# A helical minibinder against an NrtR winged helix protein

How do you cover a greasy surface that has charges around its edge? That is the problem posed by this site on an NrtR DNA-binding winged helix domain-containing protein from Curtobacterium. Its helices display valines, alanines and other nonpolar side chains, with arginines and exposed loop backbone close by.

Here is the target: MPVDDAAGMVHGHDEIVAFAVGSLRALYSAAPDPRGLVAEPFTMTELRRVHEAVAGRALQPDSFRRAMLPRLVATEEKRAEGPGKPAGMYRRHDRR

And here is the starting minibinder: MSRRRRRALAILELYDLSEEIRRRINGDDDDDDDEEPKKFYYQIREILKKNFPPEIVREFEAFFSKPKNPLQFLIALLAFLDYFIAKLENQ

Co-folded model of the target and the binder:
Amino acid sequence: MPVDDAAGMVHGHDEIVAFAVGSLRALYSAAPDPRGLVAEPFTMTELRRVHEAVAGRALQPDSFRRAMLPRLVATEEKRAEGPGKPAGMYRRHDRR
Amino acid sequence: MSRRRRRALAILELYDLSEEIRRRINGDDDDDDDEEPKKFYYQIREILKKNFPPEIVREFEAFFSKPKNPLQFLIALLAFLDYFIAKLENQ
């Protein structure tokens, strides 16, 4: 590590795992599933669970759905997730 | 065994574990017992102890000492492995 400055400290830090997790969080803030952690096709609930695990916090289902839908492709498939109407299934765009 | 060769073998072991973890995250499978994520943690820890400086092991242990649900735990392990392997391959 060269003469990197004091304020950053990230360059010389011994927090490799925290940096790796932080980097993953940044990736997931920008795209639906850039690391392929959810098998396609998936439901919105399945995608949200992964995002919550990456972020380490609960996410509001309606807000999450609204943010993700424009970045996903709906399929013709449905999956039963409980007593209600079957959930729609999605995939990422072909070119990630 | 030379240091470089030992490092290469460790990378292969870590990569194999990263693929297993990814499959576990992706799949709904029979391996949903509470102990499985800890199995991966201990396997990774032993590889780190054997092949890398002790400060890396201490960081690994410290991070994973905090409570995490099983999915969060697996994703953090995978994030570490992907990052660490890439770092080692770029040296």
């Amino acid at each position: 590590m060269p003469v990197d400055d004091a304020a950053g400290m990230v360059h010389g830090h011994d927090e490799i795992v925290a940096f790796a997790v932080g980097s993953l969080r940044a990736l997931y803030s920008a795209a639906p599933d850039p690391r392929g952690l959810v098998a396609e096709p998936f439901t919105m609930t399945e995608l949200r669970r992964v995002h919550e695990a990456v972020a380490g916090r609960a996410l509001q289902p309606d807000s999450f759905r609204r943010a993700m839908l424009p970045r996903l492709v709906a399929t013709e498939e449905k999956r039963a997730e409980g007593p209600g109407k079957p959930a729609g299934m999605y995939r990422r765009h072909d070119r990630r | 065994m030379s240091r470089r060769r030992r490092r290469a073998l460790a990378i292969l072991e870590l990569y194999d574990l990263s693929e297993e973890i990814r499959r576990r995250i992706n799949g709904d499978d029979d391996d949903d017992d509470d102990e499985e994520p800890k199995k991966f943690y201990y396997q990774i820890r032993e590889i780190l102890k054997k092949n890398f400086p002790p400060e890396i092991v201490r960081e690994f242990e410290a991070f994973f000492s905090k409570p995490k649900n099983p999915l969060q735990f697996l994703i953090a392990l995978l994030a570490f492995l992907d990052y660490f392997i890439a770092k080692l391959e770029n040296q």

All the structures and binding effects we discuss come from a predictive model, not from laboratory measurement.

At the outset, binder helix 1 meets the target loop around Leu37, helix 3 sits by target Asp14 through Val21, and helix 4 stretches from target Ile16 to Val54. Each candidate makes replacements in the best binder so far, which we call the parent sequence, and is compared with it.

## Helix 4 and the nonpolar face

I56V with Y83R is expected to weaken binding greatly. In the parent sequence, binder Tyr83 lies against target Ile16, Phe19 and Ala20, while binder Ile56 only grazes that isoleucine. The model cannot place this candidate reliably, so we can only infer that a charge is a poor substitute for the ring.

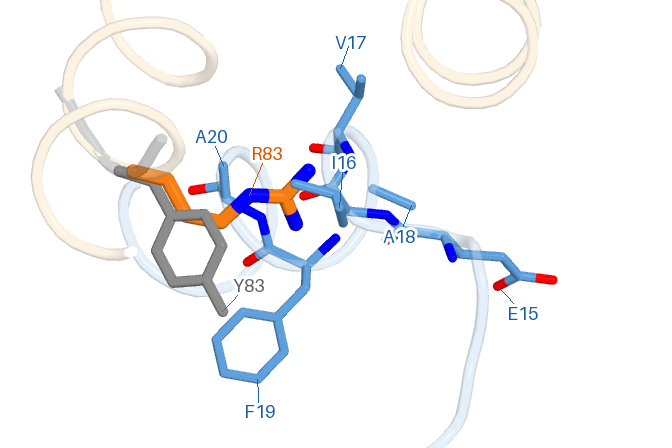
Y83R laid onto the parent's pose, with the old side chain gray, the new one orange, and target residues including Ile16, Phe19 and Ala20 blue. Throughout, dashed lines are the polar contacts of just the one model drawn; the text goes by what most predictions agree on, which may be fewer bonds.

For the binder carrying I56V and I75K, predicted association is strongly disfavored relative to the parent sequence. Binder Ile75 rests among target Leu37, Ala53 and Val54, where a lysine would probably shed water without finding a countercharge. Again there is no trustworthy pose, and I56V may share the blame.

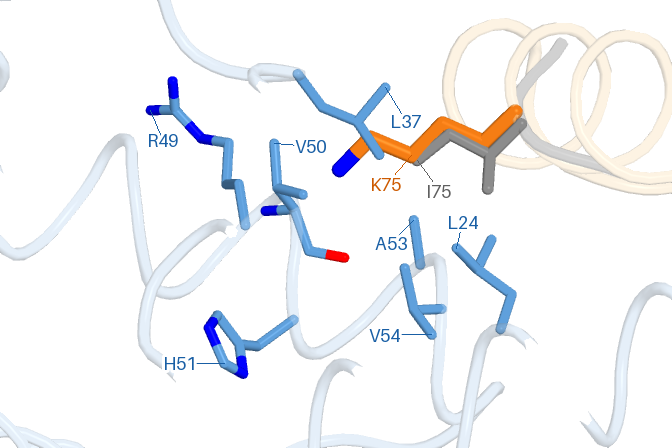
I75K laid onto the parent's pose, near target Leu37, Ala53 and Val54.

From what the model says, Q72F with F80T likely enhances binding. Binder Gln72 reaches only target Ala53, whereas phenylalanine also reaches Val21 and Arg25, plausibly covering more nonpolar surface. The smaller binder Thr80 keeps target Val17 but releases Ile16. We cannot divide the credit, and both replacements enter the parent sequence.

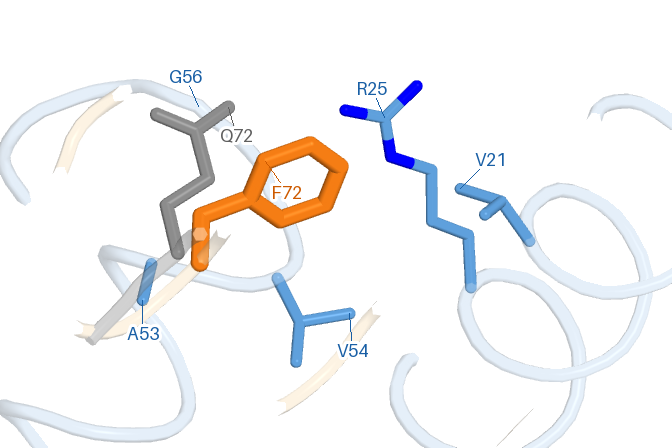
Q72F with target Val21, Arg25 and Ala53.

## The target helix that begins near Ile16

The predicted effect of E59N, L71Y, F72S and Y83V on binding is strongly negative. Binder Glu59 hydrogen-bonds to the backbone of target Glu15, Ile16 and Val17, and the start of a helix generally welcomes a carboxylate. This candidate removes that charge and two contacting rings while enlarging binder Leu71, and no dependable complex emerges.

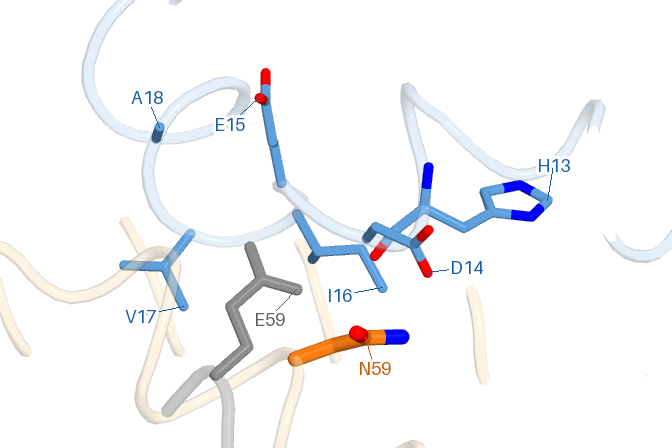
E59N laid onto the parent's pose, beside target Glu15, Ile16 and Val17.

Modelled binding with E59Y, F63N, L71F and F72Y worsens sharply. All four positions touch the target in the parent sequence, with binder Phe63 covering target Val17 and Val21. Now the pose shifts, none keeps a lasting contact, and binder Arg22 and Asn26 lose hydrogen bonds to the target loop.

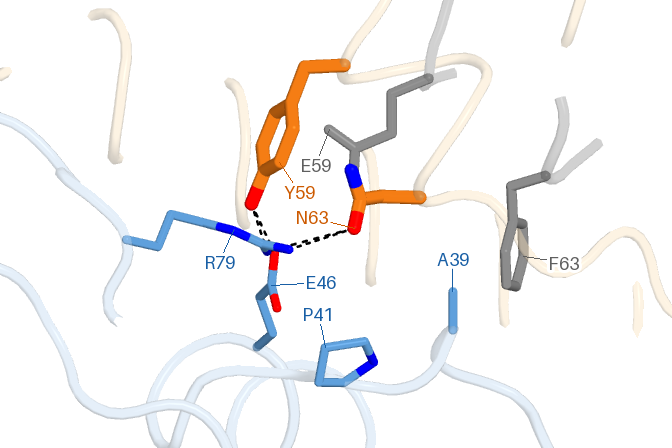
E59Y and F63N, with the parent laid onto the new pose, near target Ala39, Pro41 and Glu46.

I56V and Y83R, now in the updated parent sequence, produce much looser predicted binding. Binder Tyr83 here leans only on target Ile16, yet the pair again leaves the placement uncertain. The replacements adopted at positions 72 and 80 apparently cannot compensate.

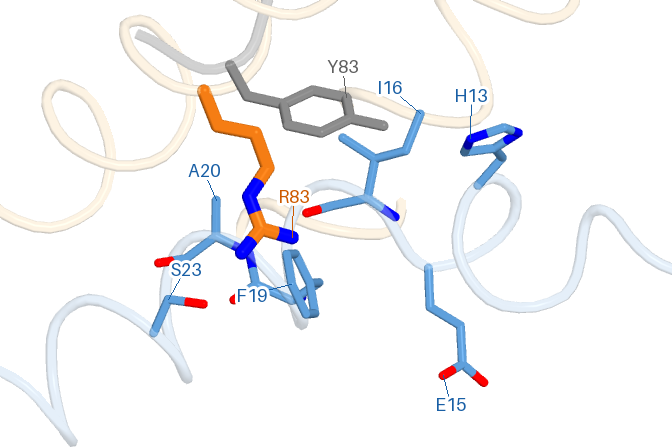
Y83R laid onto the parent's pose, near target Ile16, Phe19 and Ser23.

A79E with Y83R is expected to weaken binding. Binder Glu79 retains alanine's contacts with target Ala20 and Leu24 and adds a salt bridge to Arg35. In a shifted pose, binder Arg83 trades target Ile16 for Phe19 and a hydrogen bond to Ser23, but it also approaches Arg35. That repulsion, and binder Glu59 letting go of target Ile16, may outweigh the gains.

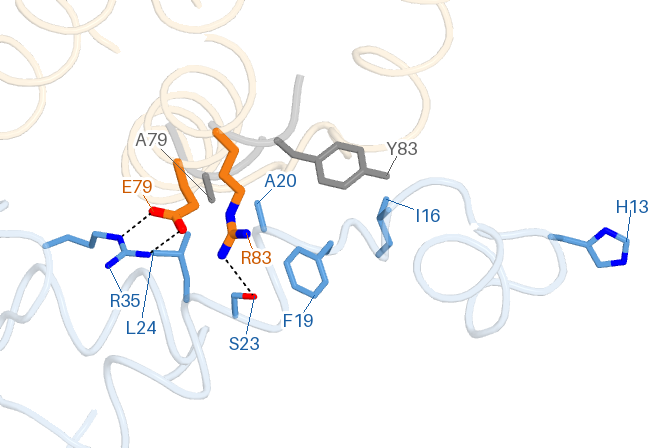
A79E and Y83R with target Phe19, Ser23, Leu24 and Arg35.

With E59H, L71V, F84L and K87E, computed association is disfavored relative to the parent sequence. Binder His59 bonds to the backbone of target Asp14, giving up glutamate's hold on Glu15 through Val17. Binder Val71 keeps target Ala53 but loses Arg49 and Val50. Either loss could matter, while position 84 still just brushes target Ile16 and position 87 stays clear.

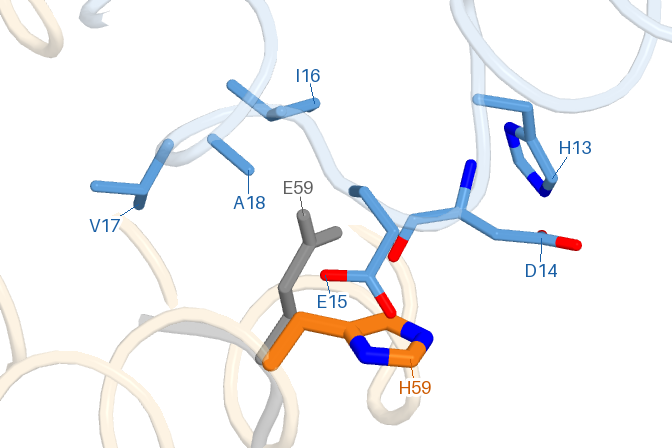
E59H with target His13 through Ala18.

## The nonpolar patch and its rim

According to the model, combining F60A, F72W, I75K and K87S likely diminishes binding severely. In the parent sequence, binder Phe60 covers target Val17, binder Phe72 spans target Val21 and Ala53, and binder Ile75 nestles against target Leu24, Leu37 and Val54. We have no reliable new structure, but both candidates with Lys75 fare badly, consistent with a cost for burying charge.

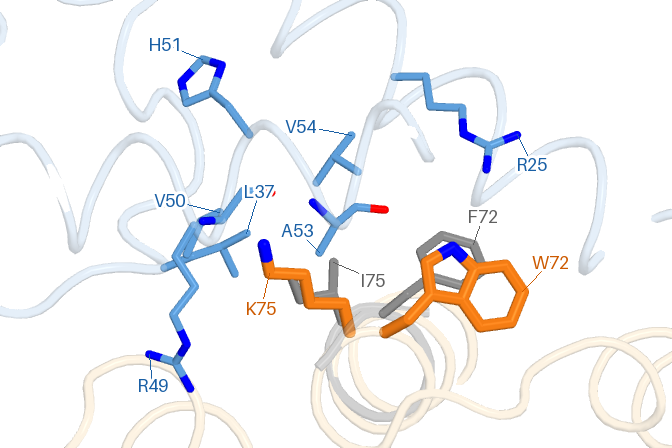
F72W and I75K laid onto the parent's pose, near target Arg25, Leu37 and Val54.

The computed effect of Y15R, N51F, F84L and Q91A on binding is positive. Where binder Phe84 skims target Ile16, leucine settles against it, and binder Tyr83 regains target Ala20. The other replaced positions make no persistent contact before or after. Better packing is a tempting explanation, but F84L is not isolated, and it also appeared in a losing candidate. All four replacements join the parent sequence.

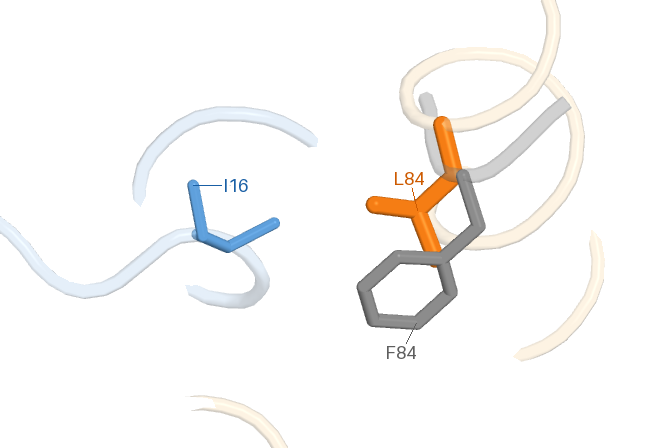
F84L beside target Ile16.

Predicted binding with I25V, E59K, F63N and L84D worsens greatly, with no convincing pose. Binder Ile25 makes only glancing contact with target Leu37, so the other replacements look more suspect. They reverse the charge at the start of the target helix and put polar groups where the parent covers target Ile16, Val17 and Val21.

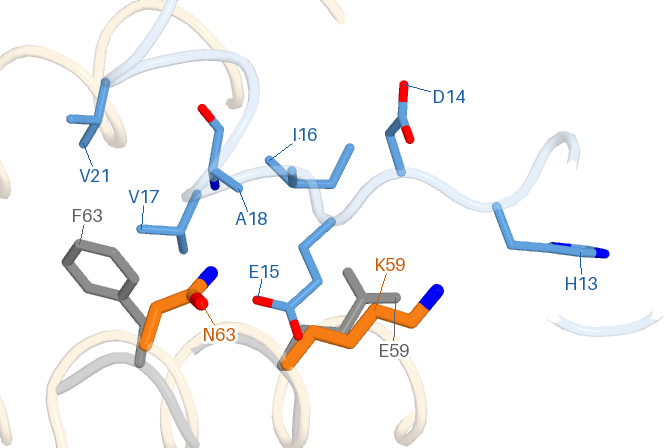
E59K and F63N laid onto the parent's pose, near target Glu15, Ile16, Val17 and Val21.

## Around target Leu24 and Arg35

I56V and A79E, compared with the parent sequence, produce looser modelled binding. Binder Ile56 by now rests firmly on target Ile16, which the shorter valine hardly reaches. Binder Glu79 keeps target Leu24 and pairs with Arg35, but loses alanine's contact with Ala20.

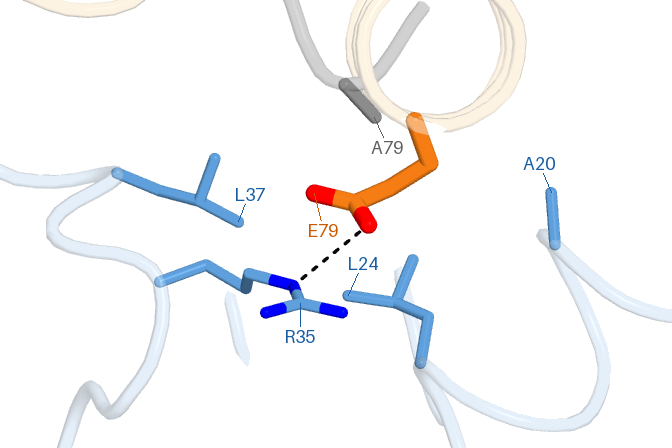
A79E with target Ala20, Leu24, Arg35 and Leu37.

R7Y with A79E is expected to weaken binding. Neither residue at binder position 7 engages the target. Binder Glu79 again trades target Ala20 for the salt bridge, while binder Arg22 loses its backbone bond to target Arg35 and sits near that residue's like charge. Every candidate with Glu79 forms the bridge and still loses, suggesting that it does not repay the cost of a charge in this nonpolar spot.

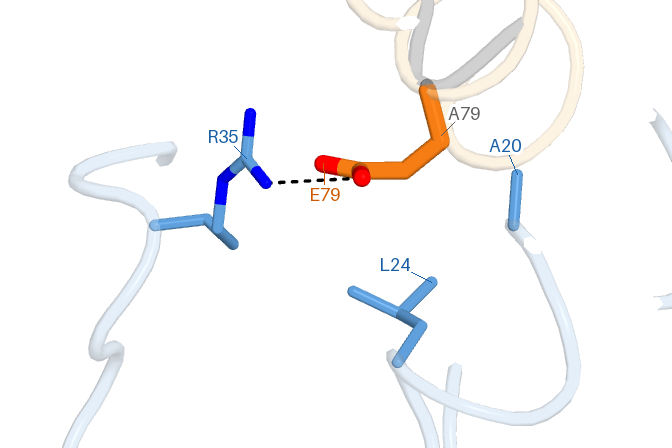
A79E, with the parent laid onto the new pose, near target Ala20, Leu24 and Arg35.

## Target Val21, Ala53 and the periphery

For the binder carrying R22P, F63K, F72I and L78P, predicted association is heavily disfavored, and the model finds no credible arrangement. Gone are the arginine that bonds to the backbone of target Arg35 and Gly36, and both rings on target Val21. Binder Leu78 scarcely meets the target, but prolines there and at position 22 may disrupt their helices.

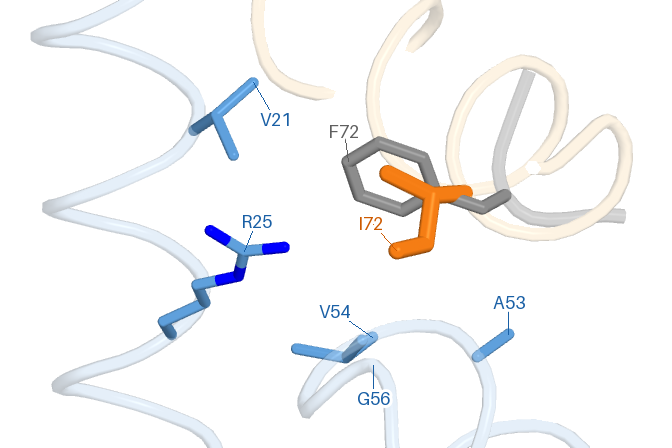
F72I laid onto the parent's pose, near target Val21, Arg25 and Ala53.

From what the model says, P54E with E55T likely has little effect on binding. Neither helix 3 position holds a contact with the target before or after, which fits the result. We keep the parent sequence.

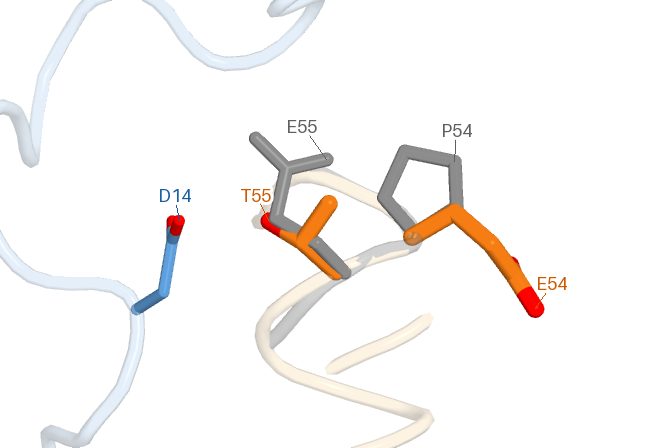
P54E and E55T, with the parent laid onto the new pose, shown with target Asp14.

The expected effect of L71I and A76I on binding is strongly negative. Binder Leu71 sits on target Val50 and Ala53, whereas isoleucine only skims Arg49 and Ala53. Binder Ile76 presses on target Val21, which alanine merely approaches, yet binder Arg22, Asn26 and Phe60 each lose a contact. Perhaps the added bulk and branching keep the helices from seating properly.

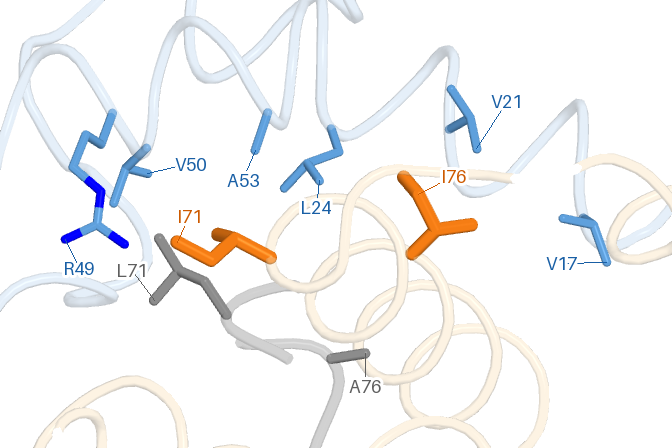
L71I and A76I with target Val21, Arg49, Val50 and Ala53.

## The interface as a whole

The best design carries Y15R, N51F, Q72F, F80T, F84L and Q91A. It is predicted to bind better than the starting design, and its interface is modelled with confidence.

Here is its sequence: MSRRRRRALAILELRDLSEEIRRRINGDDDDDDDEEPKKFYYQIREILKKFFPPEIVREFEAFFSKPKNPLFFLIALLATLDYLIAKLENA

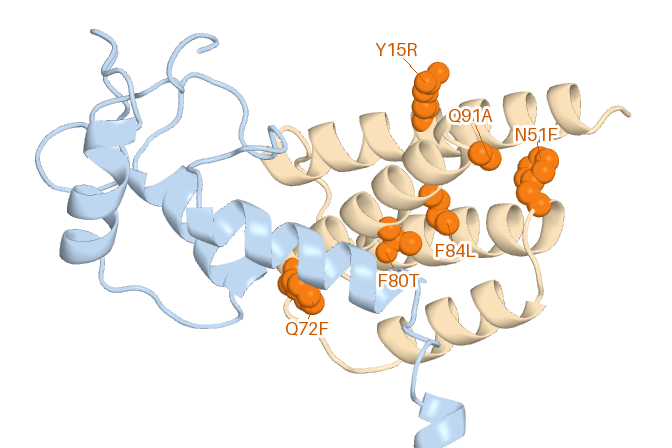
The final complex, with the target pale blue, the binder pale orange, and side chains that differ from the start as orange spheres.

So what does this target want? The predictions favor a broad nonpolar face, although grouped replacements make each assignment tentative. Binder Ile56, Tyr83 and Leu84 surround target Ile16, and binder Phe60, Phe63 and Phe64 cover target Val17. Along helix 4, the favored pattern is leucine at 71, phenylalanine at 72, isoleucine at 75, and small alanines at 76 and 79.

At the edges, the predictions favor polar side chains that grip target backbone: binder Glu59 at the start of the target helix, and binder Arg22 and Asn26 along the loop. They disfavor charges at binder positions 75, 79, 83 and 84, polar substitutes for Phe63, losing the carboxylate at 59, and prolines within the contacting helices. Even a new salt bridge appears to be a poor trade here when it comes with disturbed packing.